Antibody replacements at an archaeal winged helix-turn-helix domain

The target is an ArnR1-like winged helix-turn-helix domain-containing protein from unclassified Candidatus Bathyarchaeota, or possibly one domain of it: MRPRRRSRLEILYLILKSCEKGASKTQITYDARINFRISMQYLNLLEERNLVQTQQVGDRSIYKLTEKGSLLLHHLEEAVKLLQADGIPLPGGASTEG

The starting binder is an antibody Fv: VH: EVQLVQSGAEVKKPGASVKVSCKASGYTPIPALDHWVRQAPGQGLEWIGGIYPHMGEPIYRRKFQGRVTMTADTSTSTVYMELSSLRSEDTAVYYCARMRNLAIAYWGQGTLVTVSS VL: DVQVTQSPSSLSASVGDRVTITCRSSQSSEDPLLMNALSWYLHKPGKAPQLLIYEASNRASGVPDRFSGSGSGTDFTLTISSLQPEDFATYYCMQPGPDVDTFGQGTKVEIK

In silico complex, binder last:
């Protein structure tokens, strides 16, 4: 039987999706179903690569996609559509409903 | 190119505290975990903890919890590590370092802290 | 706490030898970002450590291609394909974790 562990790409996709309209670190942790330190490590890597940026809103940091991050999310979503048409399973157990 | 410059060597008595600074010079890239690592004489590298400077949230190895405080001053691109209740076994070279690609890519020059009576 | 054990603790080798150092974690990370995030460092007395390998197998900038890393999960290997005089040093692996980052105890490479 195949393991239920999520791939790195699945978790990255969920984080990018959470950031699409801006999200706090708590919301990202919840949306990606990972622990808090792990979310920080993913966000650090994404910020390092200019895929996500922080914006201060009051006392909270809000994480938003950069232009590059939005492009990456778009390409991931397009790839999922193509793989679904070929019957290949979606990463992260996420499903796109038509 | 990031350089990390640490404060100078310190000599302390047992029971005292020491505060080591680490200033990033050059362009400071995206917020990354700033690590503190030490090496006692004849020993290996030991991770102490780290802080995400723009978030102000430290992470400490359990062994040091209660004795270490890490803080950041983003206006000066400086992070600090304070170790209290010093013992002779705390004699070591203390490094600040910065993560990139989940690895510790940039290292400060080290700060010798000597704890002796 | 995750324990990280390097093998061997020390070794002696000649210039030109192939050297292999292993790093073993007591448990695999549950998060796929971290499970292959092991890094390798070179440390010489009086100098700061130098990153050699990141994410198990990627050579850091400026590191000669005689250094290579491999492995995943709990077992990782650093290989020096042809040891040079400047390569004797102490080598460390480091496993990042969800709570703490852990260095191996070190492998001292001495030239015969």
């Amino acid at each position: 039987m195949r393991p239920r562990r999520r791939s790195r790409l699945e978790i990255l996709y969920l984080i990018l999706k959470s950031c699409e309209k801006g999200a706090s670190k708590t919301q990202i942790t919840y949306d990606a179903r990972i622990n808090f330190r792990i979310s920080m490590q993913y966000l650090n890597l994404l910020e390092e690569r200019n895929l996500v940026q922080t914006q201060q809103v009051g006392d909270r940091s809000i994480y938003k996609l950069t232009e590059k991050g939005s492009l990456l999310l778009h390409h991931l979503e397009e790839a999922v559509k193509l793989l679904q048409a070929d019957g290949i399973p979606l990463p992260g157990g996420a499903s796109t409903e038509g | 190119e990031v350089q990390l410059v640490q404060s100078g060597a310190e000599v302390k008595k047992p029971g005292a505290s020491v505060k080591v600074s680490c200033k990033a010079s050059g362009y400071t890239p995206i917020p990354a975990l700033d690590h503190w690592v030490r090496q006692a004489p004849g020993q290996g590298l030991e991770w102490i903890g780290g802080i995400y400077p723009h978030m102000g949230e430290p992470i400490y190895r359990r062994k040091f919890q209660g004795r270490v405080t890490m803080t950041a001053d983003t206006s000066t691109s400086t992070v600090y590590m304070e170790l209290s209740s010093l013992r002779s076994e705390d004699t070591a070279v203390y490094y600040c370092a910065r993560m990139r690609n989940l690895a510790i890519a940039y290292w400060g020059q080290g700060t010798l802290v000597t704890v002796s009576s | 706490d995750v324990q990280v054990t390097q093998s061997p603790s020390s070794l002696s080798a000649s210039v030109g030898d192939r050297v292999t150092i292993t790093c073993r974690s007591s448990q695999s990370s549950e998060d796929p970002l971290l499970m292959n995030a092991l890094s390798w460092y070179l440390h010489k007395p009086g100098k700061a450590p130098q990153l050699l390998i990141y994410e198990a197998s990627n050579r850091a900038s400026g590191v000669p291609d005689r250094f290579s890393g491999s492995g995943s999960g709990t077992d990782f290997t650093l290989t020096i394909s042809s040891l040079q005089p400047e390569d004797f040093a102490t080598y460390y692996c480091m496993q990042p974790g969800p709570d703490v980052d852990t260095f191996g105890q070190g492998t001292k490479v001495e030239i015969k």

The site is mostly helical. It centers on target residues Phe36 to Arg49, where Ile38, Met40 and Tyr42 offer packing surface among the charges of Arg37, Glu47 and Glu48. The target's Arg5 and Arg8 lie toward VL, and its strand residue Tyr63 toward VH. Binder residues are marked VH or VL, and numbering is sequential along each chain rather than by an antibody scheme. All structures here are modeled, so every effect on binding is a prediction, not a measurement.

Step 1 applies VH P29F + VH M55Y + VL M35E to the starting design and is predicted to improve binding. In CDR-L1, VL Met35 has no lasting contact, whereas glutamate forms a salt bridge with target Arg5, which also gains a backbone hydrogen bond with VL Ser29. In CDR-H2, VH Tyr55 keeps the methionine's contact with target Met40 and trades target Tyr63 for Ser61. Neither residue at VH 29, in CDR-H1, steadily touches the target. The new charge pair is a plausible contributor, but the effects cannot be separated. All three replacements carry forward, and each step is compared with the best design so far.

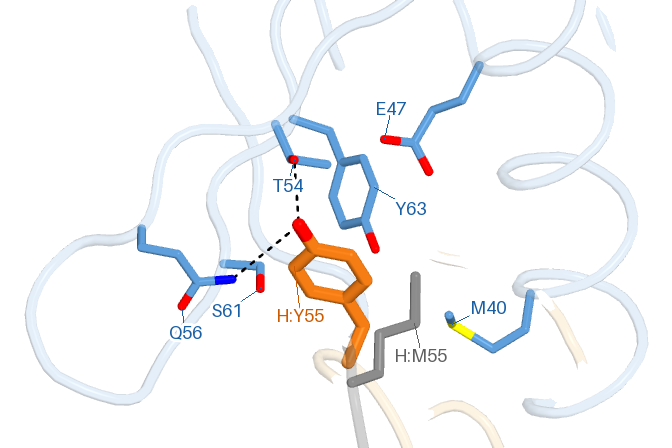
VH M55Y near target Met40, Ser61 and Tyr63, with the old side chain in gray, the new one in orange and target residues in blue. Here and below, any dashes link polar atoms that lie close in one sampled model; only those that persist from model to model count as bonds in the text.

Step 2, VH L33D + VL E55P, is expected to reduce affinity sharply. VH Leu33 in CDR-H1 only grazes target Arg37 and Asn44, while VL Glu55 in CDR-L2 forms a salt bridge with target Arg8. The variant cannot be placed reliably on the target, so its contacts are unknown. Proline cannot supply that salt bridge, and aspartate may be costly to shield from water, so either could be responsible. Both are dropped.

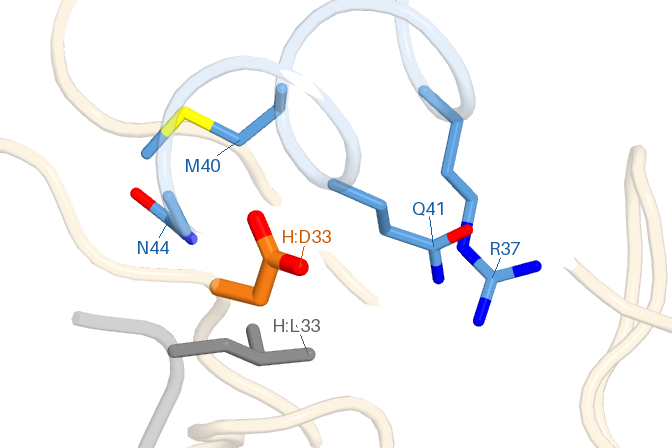
VH L33D with target Arg37, Met40, Gln41 and Asn44.

In step 3, VL L33I + VL D101G is predicted to impair binding severely. VL Leu33 in CDR-L1 rests against target Arg8, Gln41 and Tyr42, and VL Asp101 in CDR-L3 pairs with the charge of target Arg37. No trustworthy complex emerges for the variant. Glycine removes the acidic group, and isoleucine branches closer to the backbone than leucine, which may spoil the fit. Their shares of the loss are unknown, and neither is kept.

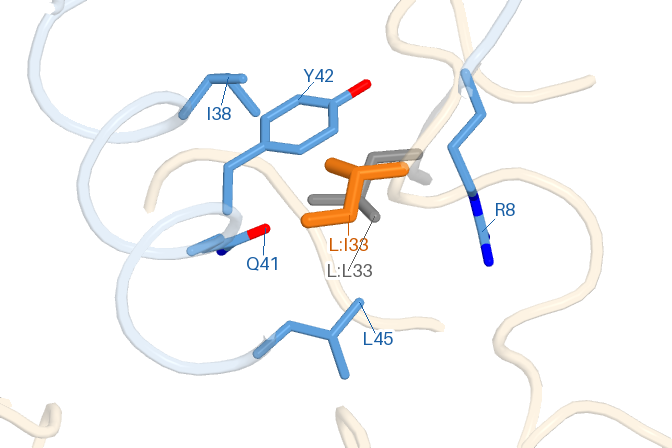
VL L33I among target Arg8, Ile38, Gln41, Tyr42 and Leu45.

Step 4 tries VH R100Y in CDR-H3, which is expected to hurt. Arginine and tyrosine both lie against target Glu48, so the contacts do not explain the difference. A rigid aromatic ring may simply sit poorly beside this acidic residue. Arginine stays.

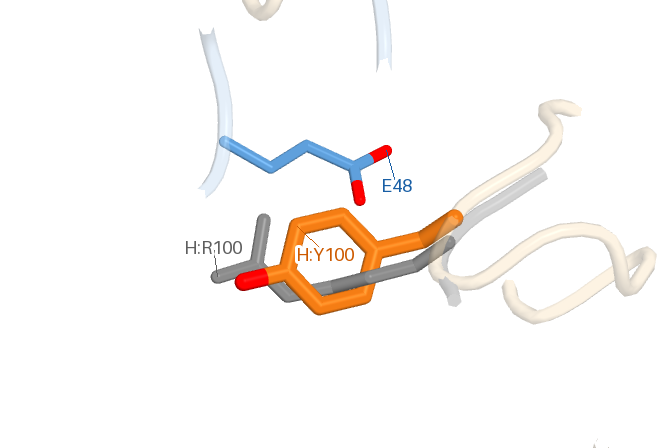
VH R100Y beside target Glu48.

With VL P32G in step 5, the expectation is reduced affinity. The CDR-L1 proline nestles against target Ser7, Arg8 and Ile11, while the glycine variant has no dependable placement. Glycine gives up the ring's nonpolar surface and loosens the backbone, so the proline probably helps through packing, loop shape or both. It is retained.

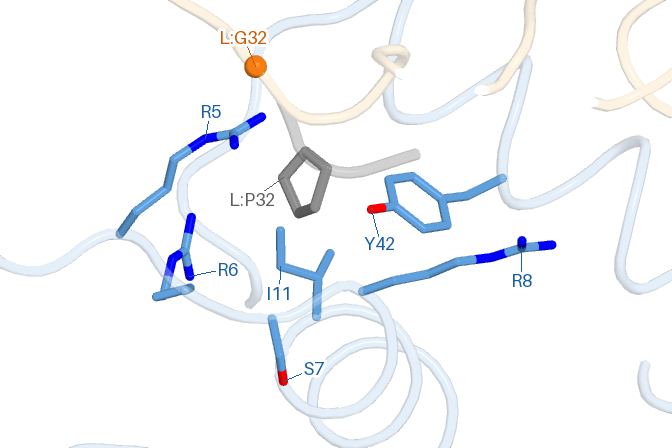
VL P32G, overlaid on the earlier design's pose, near target Ser7, Arg8 and Ile11.

Step 6 makes VL S29N in CDR-L1 and leaves predicted binding essentially unchanged. Both residues form a backbone hydrogen bond with target Arg5, which seems indifferent to the choice between these small polar side chains. Serine remains.

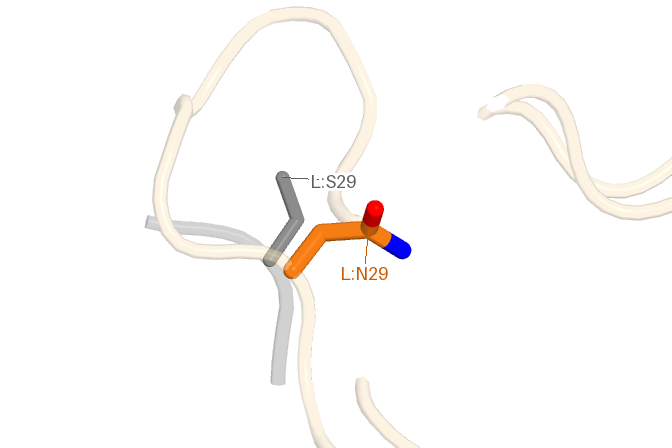
VL S29N, with no target residue close enough to be drawn.

Step 7, VL P98E in CDR-L3, is expected to enhance affinity. Glutamate leans on target Ile38 just as proline does, and elsewhere VH Tyr52 gains packing against target Arg37. The glutamate makes no salt bridge. Freeing the backbone from the proline ring may let the interface settle, though the contacts leave the cause open. The replacement joins the best design so far.

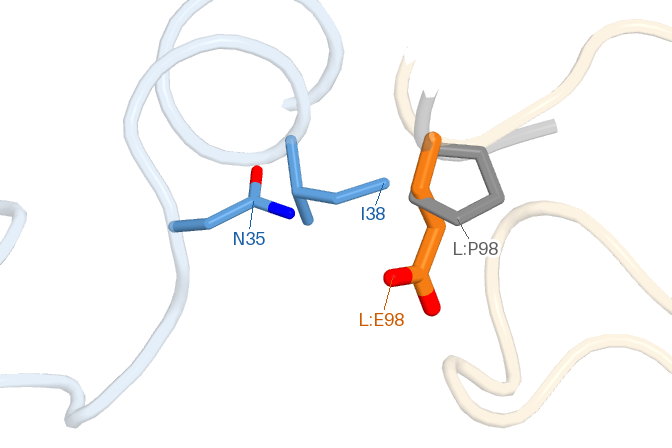
VL P98E with target Asn35 and Ile38.

Step 8 combines VH Y52D + VH R100N + VL L33Y and is expected to hurt badly. Beforehand, VH Tyr52 in CDR-H2 hydrogen-bonds to target Arg37 and lies against both it and Met40, while VH Arg100 just brushes target Glu48. VL Leu33 fits among target Arg8, Gln41, Tyr42 and Leu45. The variant's position is too uncertain to read contacts from. Aspartate removes a broad aromatic surface and tyrosine may crowd the leucine's space, but no single cause is isolated. None of the three is kept.

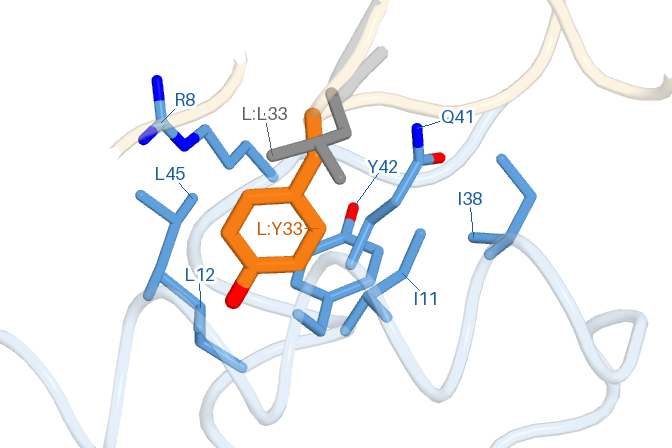
VL L33Y, overlaid on the earlier design's pose, among target Arg8, Gln41, Tyr42 and Leu45.

In step 9, VH M99S in CDR-H3 is predicted to improve binding. Methionine presses against target Asn44, whereas serine only skims target Asn44 and Glu48. Less contact can therefore be favorable, perhaps because a smaller side chain gives neighboring loops room to approach the helix. Serine carries forward.

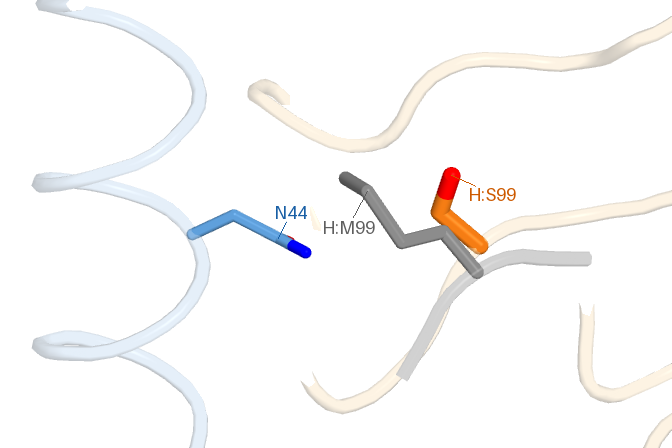
VH M99S beside target Asn44.

Step 10 changes CDR-H1 with VH F29N + VH I30H + VH L33E and is expected to reduce affinity. By now VH Phe29 lies across target Glu47 and Glu48, contacts that asparagine loses. VH 30 shifts from target Thr54 to Glu47, and VH Glu33 turns a glancing contact with target Arg37 into a salt bridge. VL Glu98 also gains a hydrogen bond to target Asn35. However, VH Pro31 loses its packing with target Leu43 and Asn44, as does VH Glu57 with target Phe36. The lost packing seems to outweigh the new polar bonds, and the set is discarded.

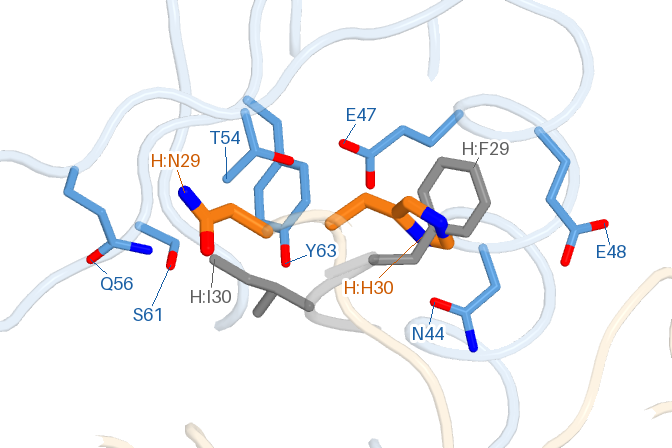
VH F29N + VH I30H near target Glu47, Glu48 and Thr54.

Step 11 puts VH F29S + VH P31H + VH A32S into the same loop and is predicted to impair binding. VH His31 keeps the proline's contacts with target Met40, Leu43, Asn44 and Tyr63 and adds hydrogen bonds to target Glu47 and Tyr63. Meanwhile, VH Ser29 gives up the ring's packing and scarcely reaches target Asn44, and VH Ser32 loses alanine's faint touch on that residue. The backbone hydrogen bond between VL Gly97 and target Arg37 also disappears. Both sets that remove VH Phe29 fare worse, which suggests, without proving, that its ring matters. These replacements are set aside.

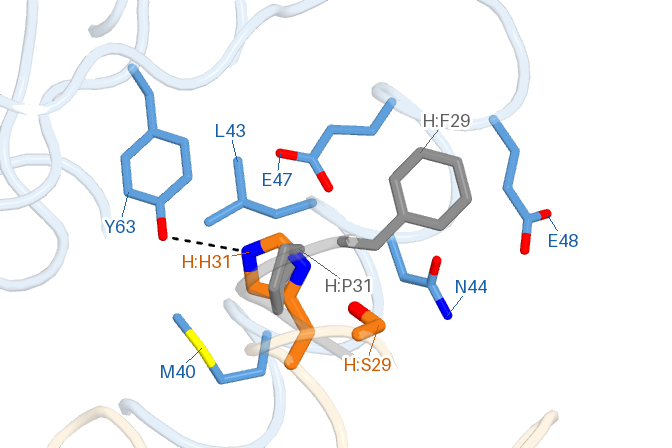
VH F29S + VH P31H with target Asn44, Glu47, Glu48 and Tyr63.

Step 12, VH P31V + VL E98S, is expected to help. Valine preserves the proline's packing partners and adds target Glu47, with which VH Val31 and VH Ile30 both form backbone hydrogen bonds. Proline has no backbone NH to donate, so removing it may open the loop to this acidic partner. VL Ser98 stays against target Ile38 and adds a backbone hydrogen bond with target Asn35, while VH His54 gains a hydrogen bond to target Gln56. Either replacement could supply the benefit, and both are kept.

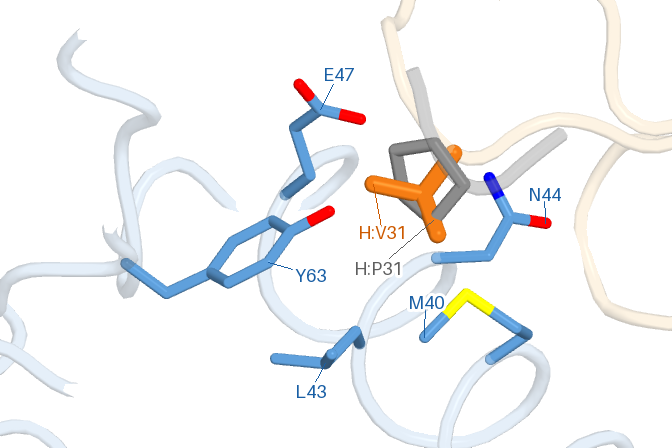
VH P31V among target Met40, Leu43, Asn44, Glu47 and Tyr63.

For step 13, VH V31S, the prediction is improved binding. Serine packs less widely than valine, retaining target Leu43 and Asn44, but it keeps the backbone bond and adds hydrogen bonds to target Glu47 and Tyr63. VH Ile30 now reaches target Tyr63, although VL Gly97 loses a backbone bond with target Arg37 that the valine design has. A small hydroxyl side chain appears well matched to this partly polar spot. This becomes the best design so far.

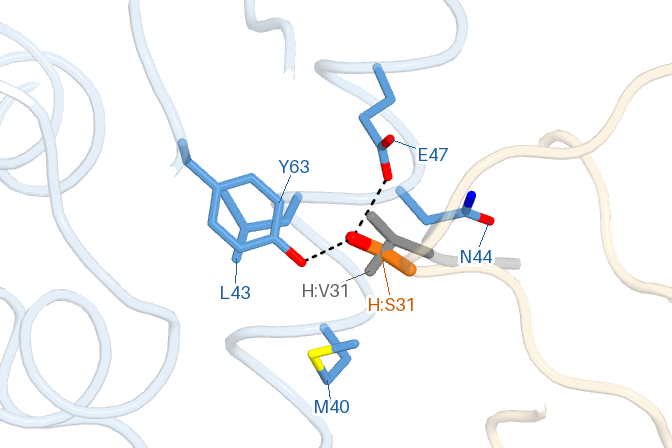
VH V31S with target Leu43, Asn44, Glu47 and Tyr63.

Step 14 tests VL P96L in CDR-L3, with little change in expected affinity. Leucine makes fuller contact with target Gln41 than proline does, and VL Glu55 switches its salt bridge from target Arg49, its partner at this stage, to Arg8. The added packing brings no evident net benefit, so proline stays.

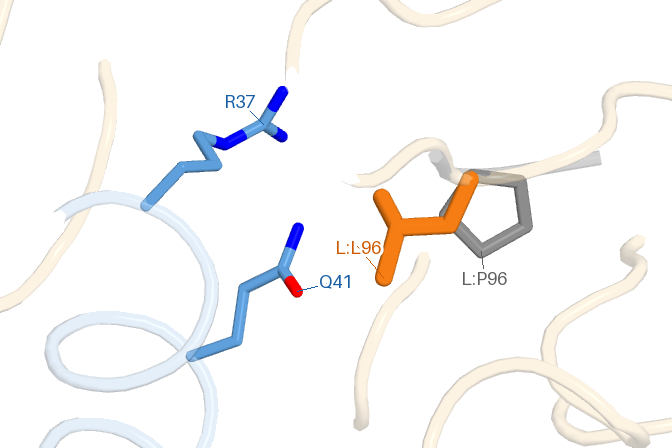
VL P96L near target Arg37 and Gln41.

In step 15, VH R100G is predicted to be about neutral. Glycine loses most of arginine's contact with target Glu48, and the salt bridge between VH Glu57 and target Lys25 disappears. Because the arginine side chain seems dispensable, the setback in step 4 more likely reflects tyrosine's poor fit than the loss of positive charge. Glycine is not adopted.

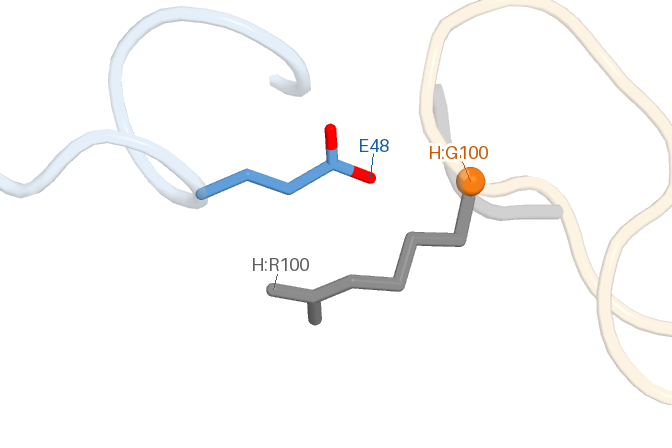
VH R100G beside target Glu48.

The best design overall comes from step 13. It carries VH P29F + VH P31S + VH M55Y + VH M99S + VL M35E + VL P98S, has a confidently modeled interface, and is predicted to bind far better than the start: VH: EVQLVQSGAEVKKPGASVKVSCKASGYTFISALDHWVRQAPGQGLEWIGGIYPHYGEPIYRRKFQGRVTMTADTSTSTVYMELSSLRSEDTAVYYCARSRNLAIAYWGQGTLVTVSS VL: DVQVTQSPSSLSASVGDRVTITCRSSQSSEDPLLENALSWYLHKPGKAPQLLIYEASNRASGVPDRFSGSGSGTDFTLTISSLQPEDFATYYCMQPGSDVDTFGQGTKVEIK

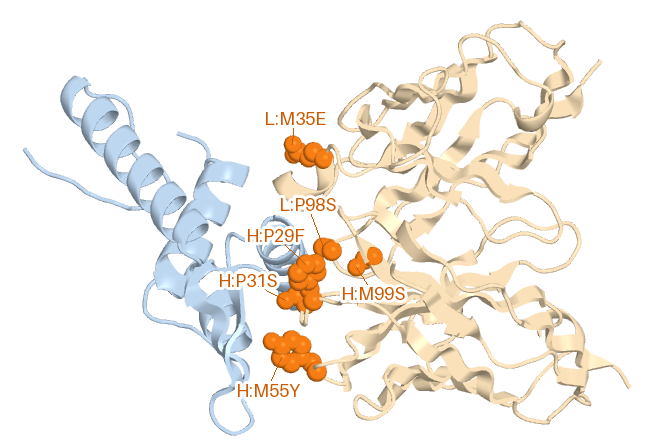
The final complex, with the target in pale blue, the binder in pale orange and side chains that differ from the start as orange spheres.

The predictions favor a binder that combines close packing along the helix with acidic partners for the target's basic residues. On VL, they favor Pro32 against target Ser7, Arg8 and Ile11, and glutamate over proline at position 98, where serine also appears suitable. VL Leu33 against target Tyr42 looks worth preserving, as do VL Glu35, Glu55 and Asp101, which pair with target Arg5, Arg49 and Arg37 respectively, although the evidence for these four comes from combined replacements.

On VH, the predictions favor serine at 31, hydrogen-bonded to target Glu47 and Tyr63, and a small serine at 99 near target Asn44. Less directly, they support aromatic rings at VH 29, over target Glu47 and Glu48, and at VH 52 and 55, around target Met40. They argue against tyrosine at VH 100, glycine at VL 32, and giving up established packing for an extra salt bridge or hydrogen bond.